# A minibinder for GlvB, mutant by mutant

Our target is the PTS EIIB type-1 domain of GlvB, a phosphotransferase enzyme IIB component from Shigella flexneri.

Here is its sequence: LDQAAGILQALGGVGNISSINNCATRLRIALHDMSQTLDDEVFKKLGAHGVFRSGDAIQVIIGLHVSQLREQLDSLINSHQSA

And here is our starting minibinder: SPEARRRMLRKYKKSLRETYQEARAAGMPKEEIIRILRGVVRSIRAADAEIARRAIEEIRELDPDVFDRLLRRFKAES

Predicted complex (target, then binder):
């Protein structure tokens, strides 16, 4: 839960996220503005093994618990999108 | 089941291959690539050490040097 909130903040907040999904070990996030993300070291301190950035996409290498983390992120994002 | 284990192995082999290829495309130094791959492998090993060991084999044909170093560190952590 703290990991999910920290990663959301490091991504630039809910408003910066276009979409999230995951593969077997990594989050795959499309962003509106890559410059709003924090440095790779912030993600690593939150437990990421590495970060890949390309265009508007960022991939955060998590490991086997990535699907649980994505569900937590989805929950946080959905709660912010309630108007 | 044997089918479920084969699916897991395929998924993890694909994950290691893609991680290696993306790190190389990003121009990462070899030490950083190995560190990232070790992290992924360690996560897999916590769940199934034999699958982790077999998944490392995916790297052999991509980069034998990275493969050797990754396997060596995997064995040292056992």
């Amino acid at each position: 839960l703290d990991q999910a909130a920290g990663i959301l903040q490091a991504l630039g907040g809910v408003g910066n996220i276009s979409s999230i999904n995951n593969c077997a070990t990594r989050l795959r996030i499309a962003l509106h503005d890559m410059s709003q993300t924090l440095d790779d070291e912030v993600f690593k301190k939150l437990g990421a093994h590495g970060v890949f950035r390309s265009g508007d996409a960022i991939q955060v290498i998590i490991g086997l618990h990535v699907s649980q983390l994505r569900e937590q992120l989805d929950s946080l994002i959905n709660s912010h999108q309630s108007a | 089941s044997p089918e479920a284990r084969r699916r897991m192995l395929r998924k993890y082999k694909k994950s290691l291959r893609e991680t290696y290829q993306e790190a190389r495309a990003a121009g990462m130094p070899k030490e950083e690539i190995i560190r990232i791959l070790r992290g992924v492998v360690r996560s897999i090993r916590a769940a199934d050490a034999e699958i982790a060991r077999r998944a490392i084999e995916e790297i052999r044909e991509l980069d034998p040097d990275v493969f050797d170093r990754l396997l060596r560190r995997f064995k040292a952590e056992s």

Nothing here is measured in a lab: every structure and every outcome is a computer prediction.

## The T25 loop and its surroundings

Our first mutant carries two mutations, Y12M and R54K. On the binder's first helix, Y12 rests against target A24 and L64, while R54, on the third helix, has no lasting contact with the target. This variant is predicted to bind more tightly than the start, so it becomes the incumbent, the design we build on. M12 now lies against target T25 and L64, and K54 stays out of the interface. A flexible side chain may fit these loops better than a ring, but we cannot credit either mutation alone.

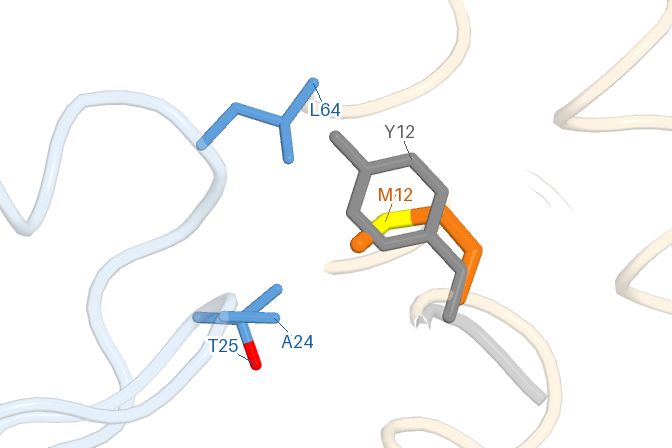
Y12M beside target A24, T25 and L64, with the old side chain gray, the new one orange and target residues blue. Here and below, any dashes link polar atoms that lie close in one sampled model; the description keeps to bonds found in a majority of the models.

Now take S15W. The binder's small serine makes a hydrogen bond to target T25. With S15W, the prediction goes, the binder may well bind far less avidly, and we keep the serine. The mutant cannot be placed reliably on the target, so we have no new contacts to trust. Presumably tryptophan is too large to sit this close to the loop.

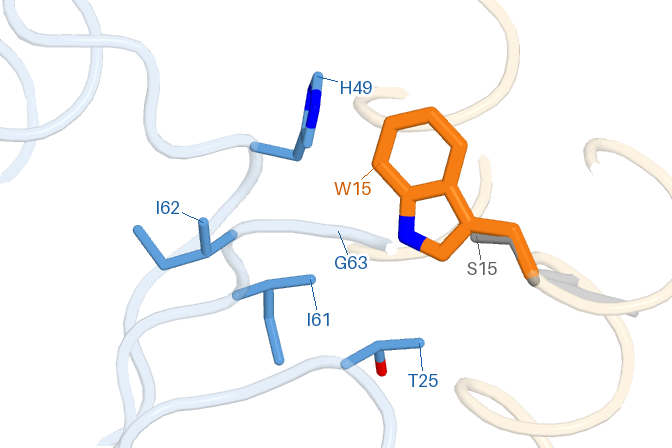
S15W, with the old binder laid onto the new pose, and target T25, H49, I61, I62 and G63.

R42E reverses a charge on the binder's second helix, where the arginine has no regular target partner. Predicted affinity is essentially flat, and the incumbent stays. The glutamate finds no partner either. A few contacts shift elsewhere, including a new salt bridge from binder E18 to target R28, but the charge at position 42 seems to matter little.

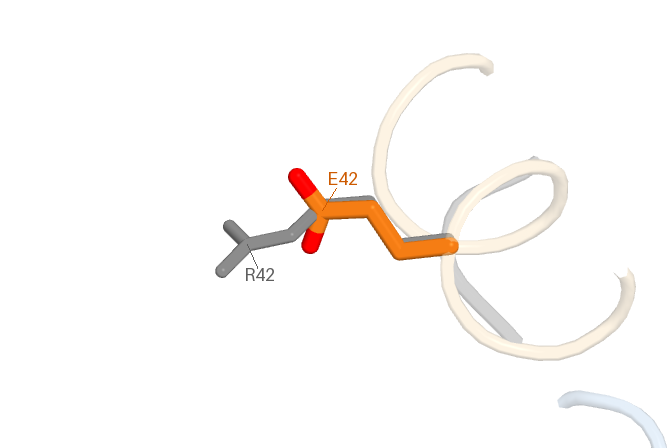
R42E, with no target residue near enough to be drawn.

## From R26 across to L64

Back on the first helix, we come to E18W. The glutamate only grazes target R26. The E18W variant is predicted to bind more tightly than the incumbent, and we carry it forward. The tryptophan spreads over target R26, F52 and Q59, although R26 loses its hydrogen bond with binder T19 and its salt bridge with binder E22. Covering these strands with a broad ring is apparently worth more than those polar links.

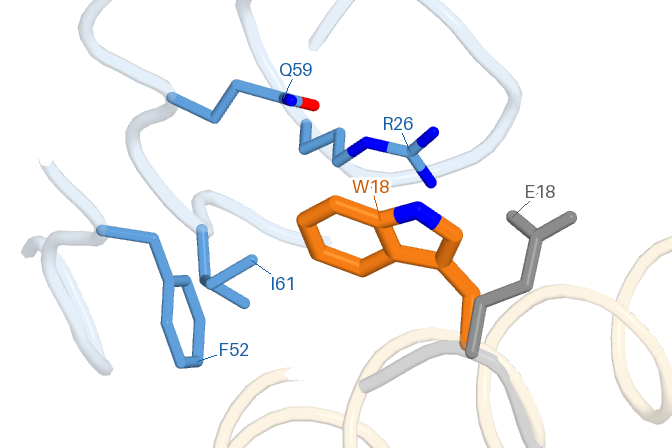
E18W beside target R26, F52, Q59 and I61.

Next is S15D, replacing the serine that hydrogen-bonds to target T25. With this mutation, the binder is expected to bind less avidly, so the serine remains. Yet the aspartate hydrogen-bonds to the backbone of target A24 and T25 and to the T25 side chain, nestles against A24, and forms a salt bridge with R26. These attractive contacts do not explain the result.

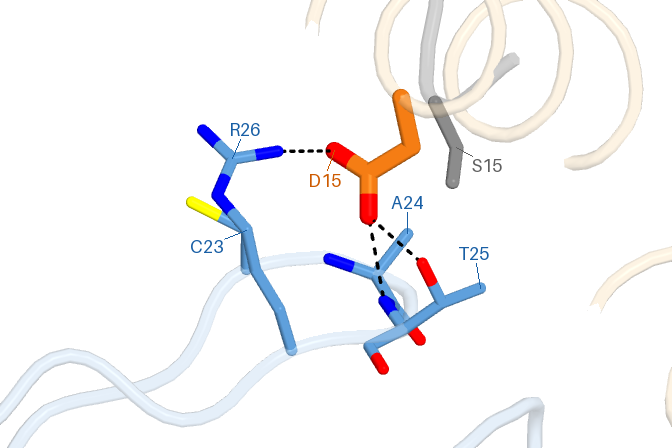
S15D beside target C23, A24, T25 and R26.

What about I44F? This isoleucine, on the binder's second helix, just brushes target L64. Predicted affinity goes sharply down, and the incumbent stands. The phenylalanine reaches target T25 and L64, but binder M12 loses T25, binder E22 loses F52, and binder E32 loses its salt bridge to target K44. The ring may be nudging the whole binder out of position.

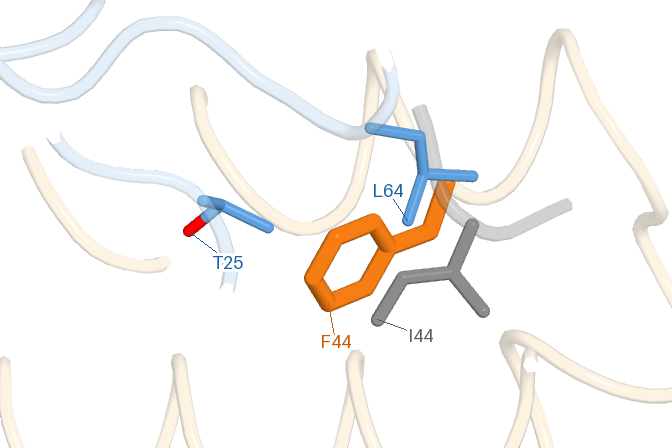
I44F beside target T25 and L64.

Here is a pair, W18Q with V40Y. Binder W18 covers target R26, F52 and Q59, and binder V40 sits against T25. The double mutant is predicted to bind far less tightly than the incumbent, and we keep neither mutation. No dependable bound arrangement emerges. Removing the tryptophan could cost packing, and tyrosine could crowd T25, but this mutant cannot separate the two effects.

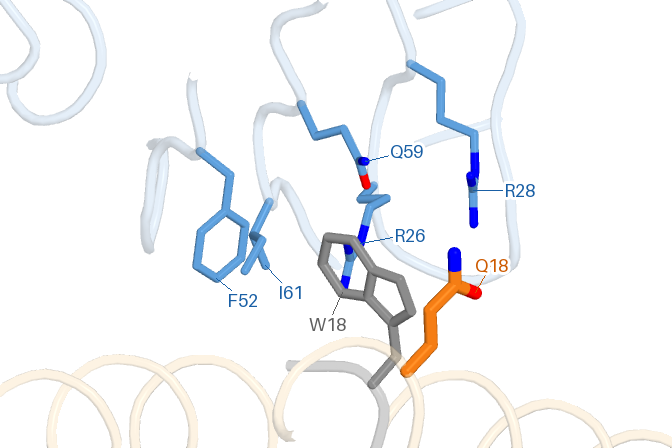
W18Q beside target R26, R28, F52, Q59 and I61.

We return to binder position 12 for M12L, where methionine touches target T25 and L64. With M12L, the modelled binder may well hold on more avidly, and it becomes the incumbent. Leucine retains only the L64 contact, so added contacts are not the explanation. Perhaps a shorter, less flexible side chain settles more easily beside the loops.

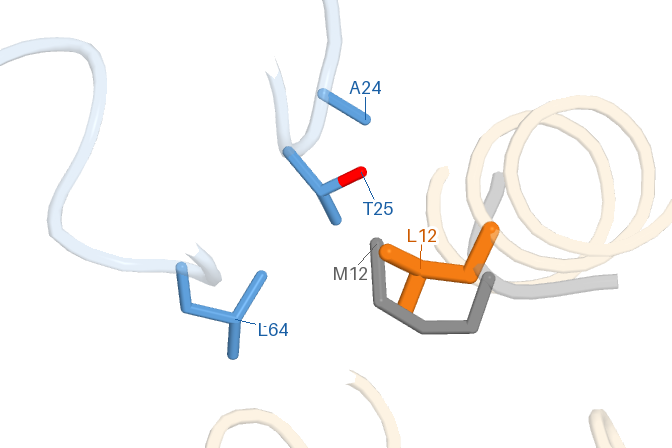
M12L beside target A24, T25 and L64.

## The strands around F52

I36L swaps one isomer for another on the second helix, where the isoleucine lies over target H49, G50 and I61. Computed affinity stays about level, and we retain isoleucine. Leucine still touches H49 and I61, and trades G50 for F52. This patch seems to accept either shape of medium-sized hydrophobic side chain.

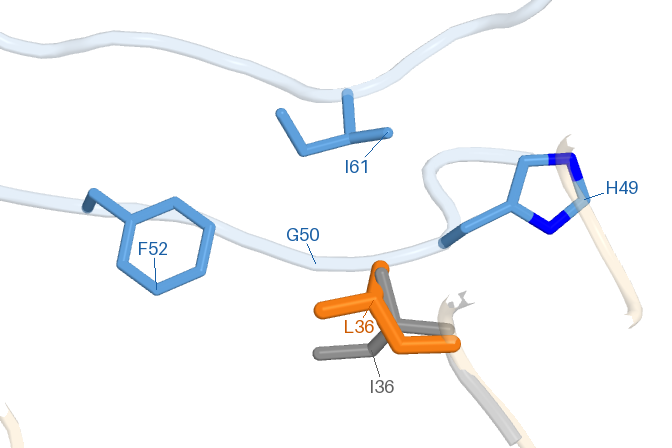
I36L beside target H49, G50, F52 and I61.

Now consider W18D, which puts a short acid in place of the ring lying across target R26, F52 and Q59. The W18D variant is predicted to bind less tightly than the incumbent, so tryptophan stays. The aspartate hardly reaches R26, while binder T19 and E22 recover their polar links to it. With both acids faring worse than tryptophan, we can infer that coverage matters more here than a complementary charge.

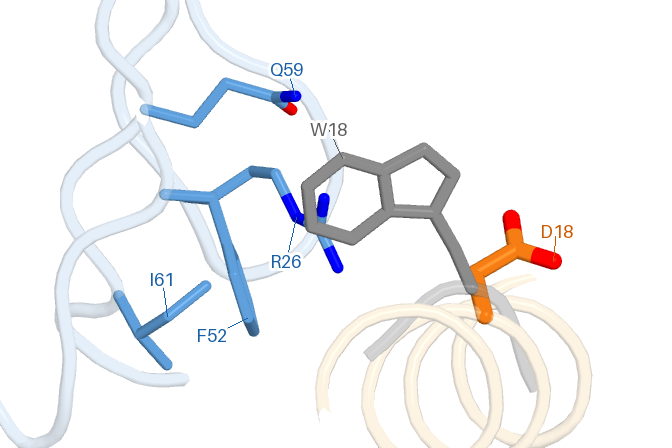
W18D beside target R26, F52, Q59 and I61.

One helical turn along comes E22W, at a glutamate that leans on target F52. With E22W, the binder is expected to bind much less avidly, and we set it aside. The tryptophan touches target F52 and S54, but binder I36 shifts from H49 to F52, and the bridge from binder E32 to target K44 disappears. Bulk here probably disturbs the seating of the second helix.

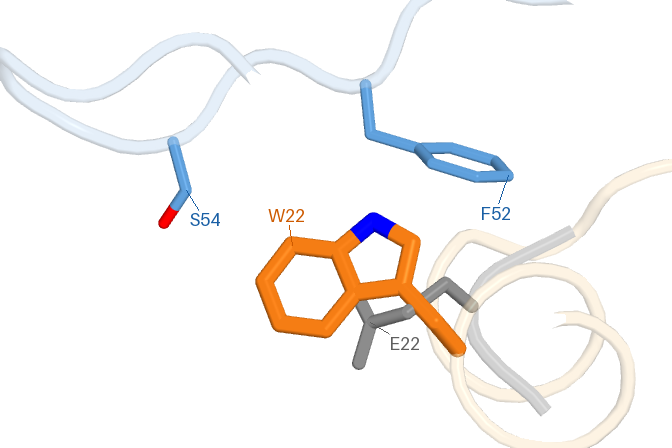
E22W beside target F52 and S54.

## The loops at T25 and L64

Our next mutant is S15D, this time on the incumbent carrying L12. The serine still hydrogen-bonds to target T25. Predicted affinity goes up, and we adopt the aspartate. It makes the same contacts as before: hydrogen bonds to the A24 and T25 backbone and the T25 side chain, packing against A24, and a salt bridge with R26.

A carboxylate suits backbone amides next to an arginine, so why the opposite outcomes? The two backgrounds differ only by M12L. Position 12 may influence how well the aspartate settles, although the contacts do not show how, and variation between predictions could also contribute.

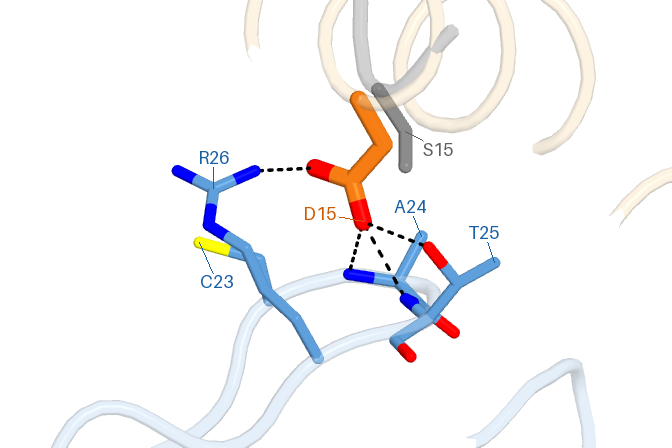
S15D with target C23, A24, T25 and R26.

Then we have V40K, at the binder valine resting on target T25. The V40K variant is predicted to bind far less tightly than the incumbent, and valine stays. The binder finds no convincing position on the target. A long, charged side chain is probably hard to bury here, and the earlier pair containing V40Y is at least consistent with a tight space.

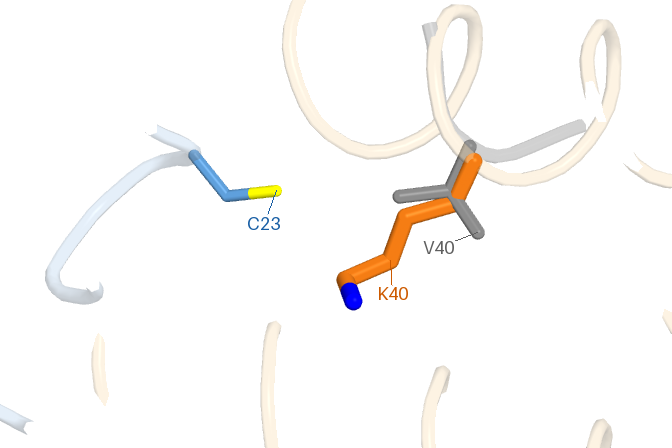
V40K, with the old binder laid onto the new pose, and target C23.

Farther along the second helix is A47R, where alanine makes only glancing contact with target L64. With A47R, the binder may well bind slightly more avidly, by prediction, and it takes over as incumbent. The arginine lies against L64 and forms no salt bridge, so the small gain plausibly comes from the reach of its hydrocarbon stem.

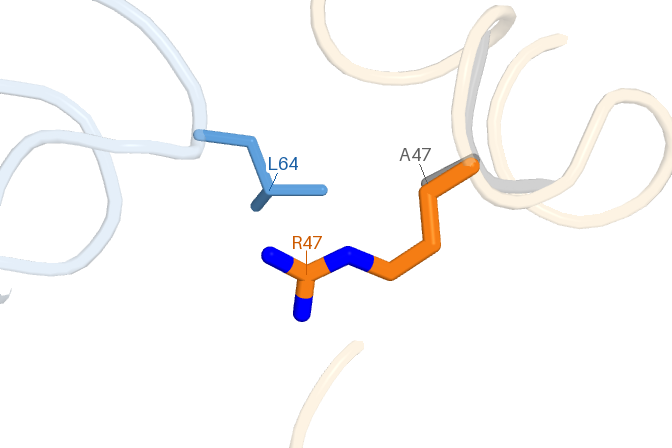
A47R beside target L64.

G39Q and S43V arrive together. Binder G39 hydrogen-bonds through its backbone to target H49, while binder S43 sits against G63 and hydrogen-bonds to the L64 backbone. Computed affinity is down, and we keep both original residues. Q39 rests on H49 without the hydrogen bond, V43 merely skims H49, and binder W18 loses R26 and F52. Small residues may let this helix approach closely, though we cannot say which mutation does the harm.

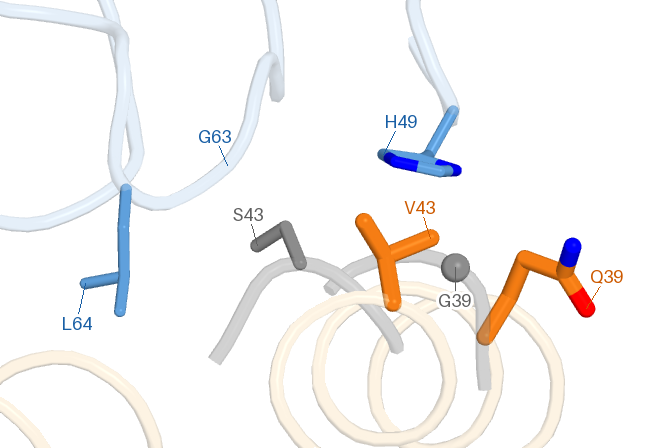
G39Q and S43V beside target H49, G63 and L64.

Now I44Y, at the binder isoleucine that lightly touches target L64. This variant is predicted to bind far less tightly than the incumbent, which stays in place. Its position on the target is too uncertain for us to read contacts. Since phenylalanine also fares badly here, aromatic bulk is a likelier cause than the tyrosine hydroxyl.

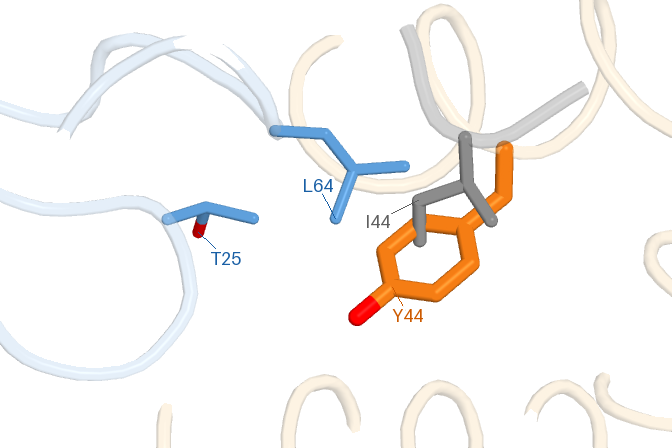
I44Y beside target T25 and L64.

## The whole interface

Our best design carries Y12L, S15D, E18W, A47R and R54K, and is predicted to bind far more tightly than the start.

Here is its sequence: SPEARRRMLRKLKKDLRWTYQEARAAGMPKEEIIRILRGVVRSIRARDAEIARKAIEEIRELDPDVFDRLLRRFKAES

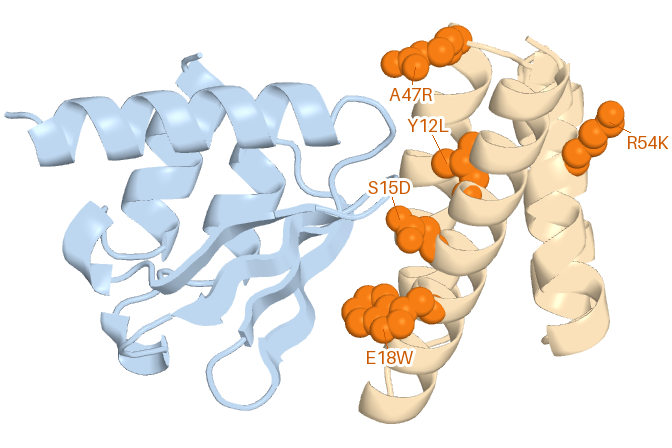
The whole final complex, with the target pale blue, the binder pale orange and side chains that differ from the start as orange spheres.

So what does this target want? On the binder's first helix, the predictions favor a broad aromatic ring at position 18, covering target R26, F52 and Q59. They prefer leucine to methionine at 12 and, with that leucine present, aspartate at 15 to engage target A24, T25 and R26. Binder T19, E22 and A23, with M28 in the following loop, gather around target F52.

On the second helix, they favor a medium-sized hydrophobic residue at 36, a compact valine at 40 against target T25 and, slightly, arginine at 47 against L64. They also favor keeping the small pair G39 and S43, which hydrogen-bond to target H49 and the L64 backbone. Binder E32 supplies a salt bridge to target K44, though no mutant tests it directly.

What they disfavor is tryptophan at binder positions 15 or 22, an aromatic ring at 44, lysine at 40 and an acid at 18. In these predictions, a large ring pays at position 18, over the target's strands, while the close approaches to its loops call for compact side chains.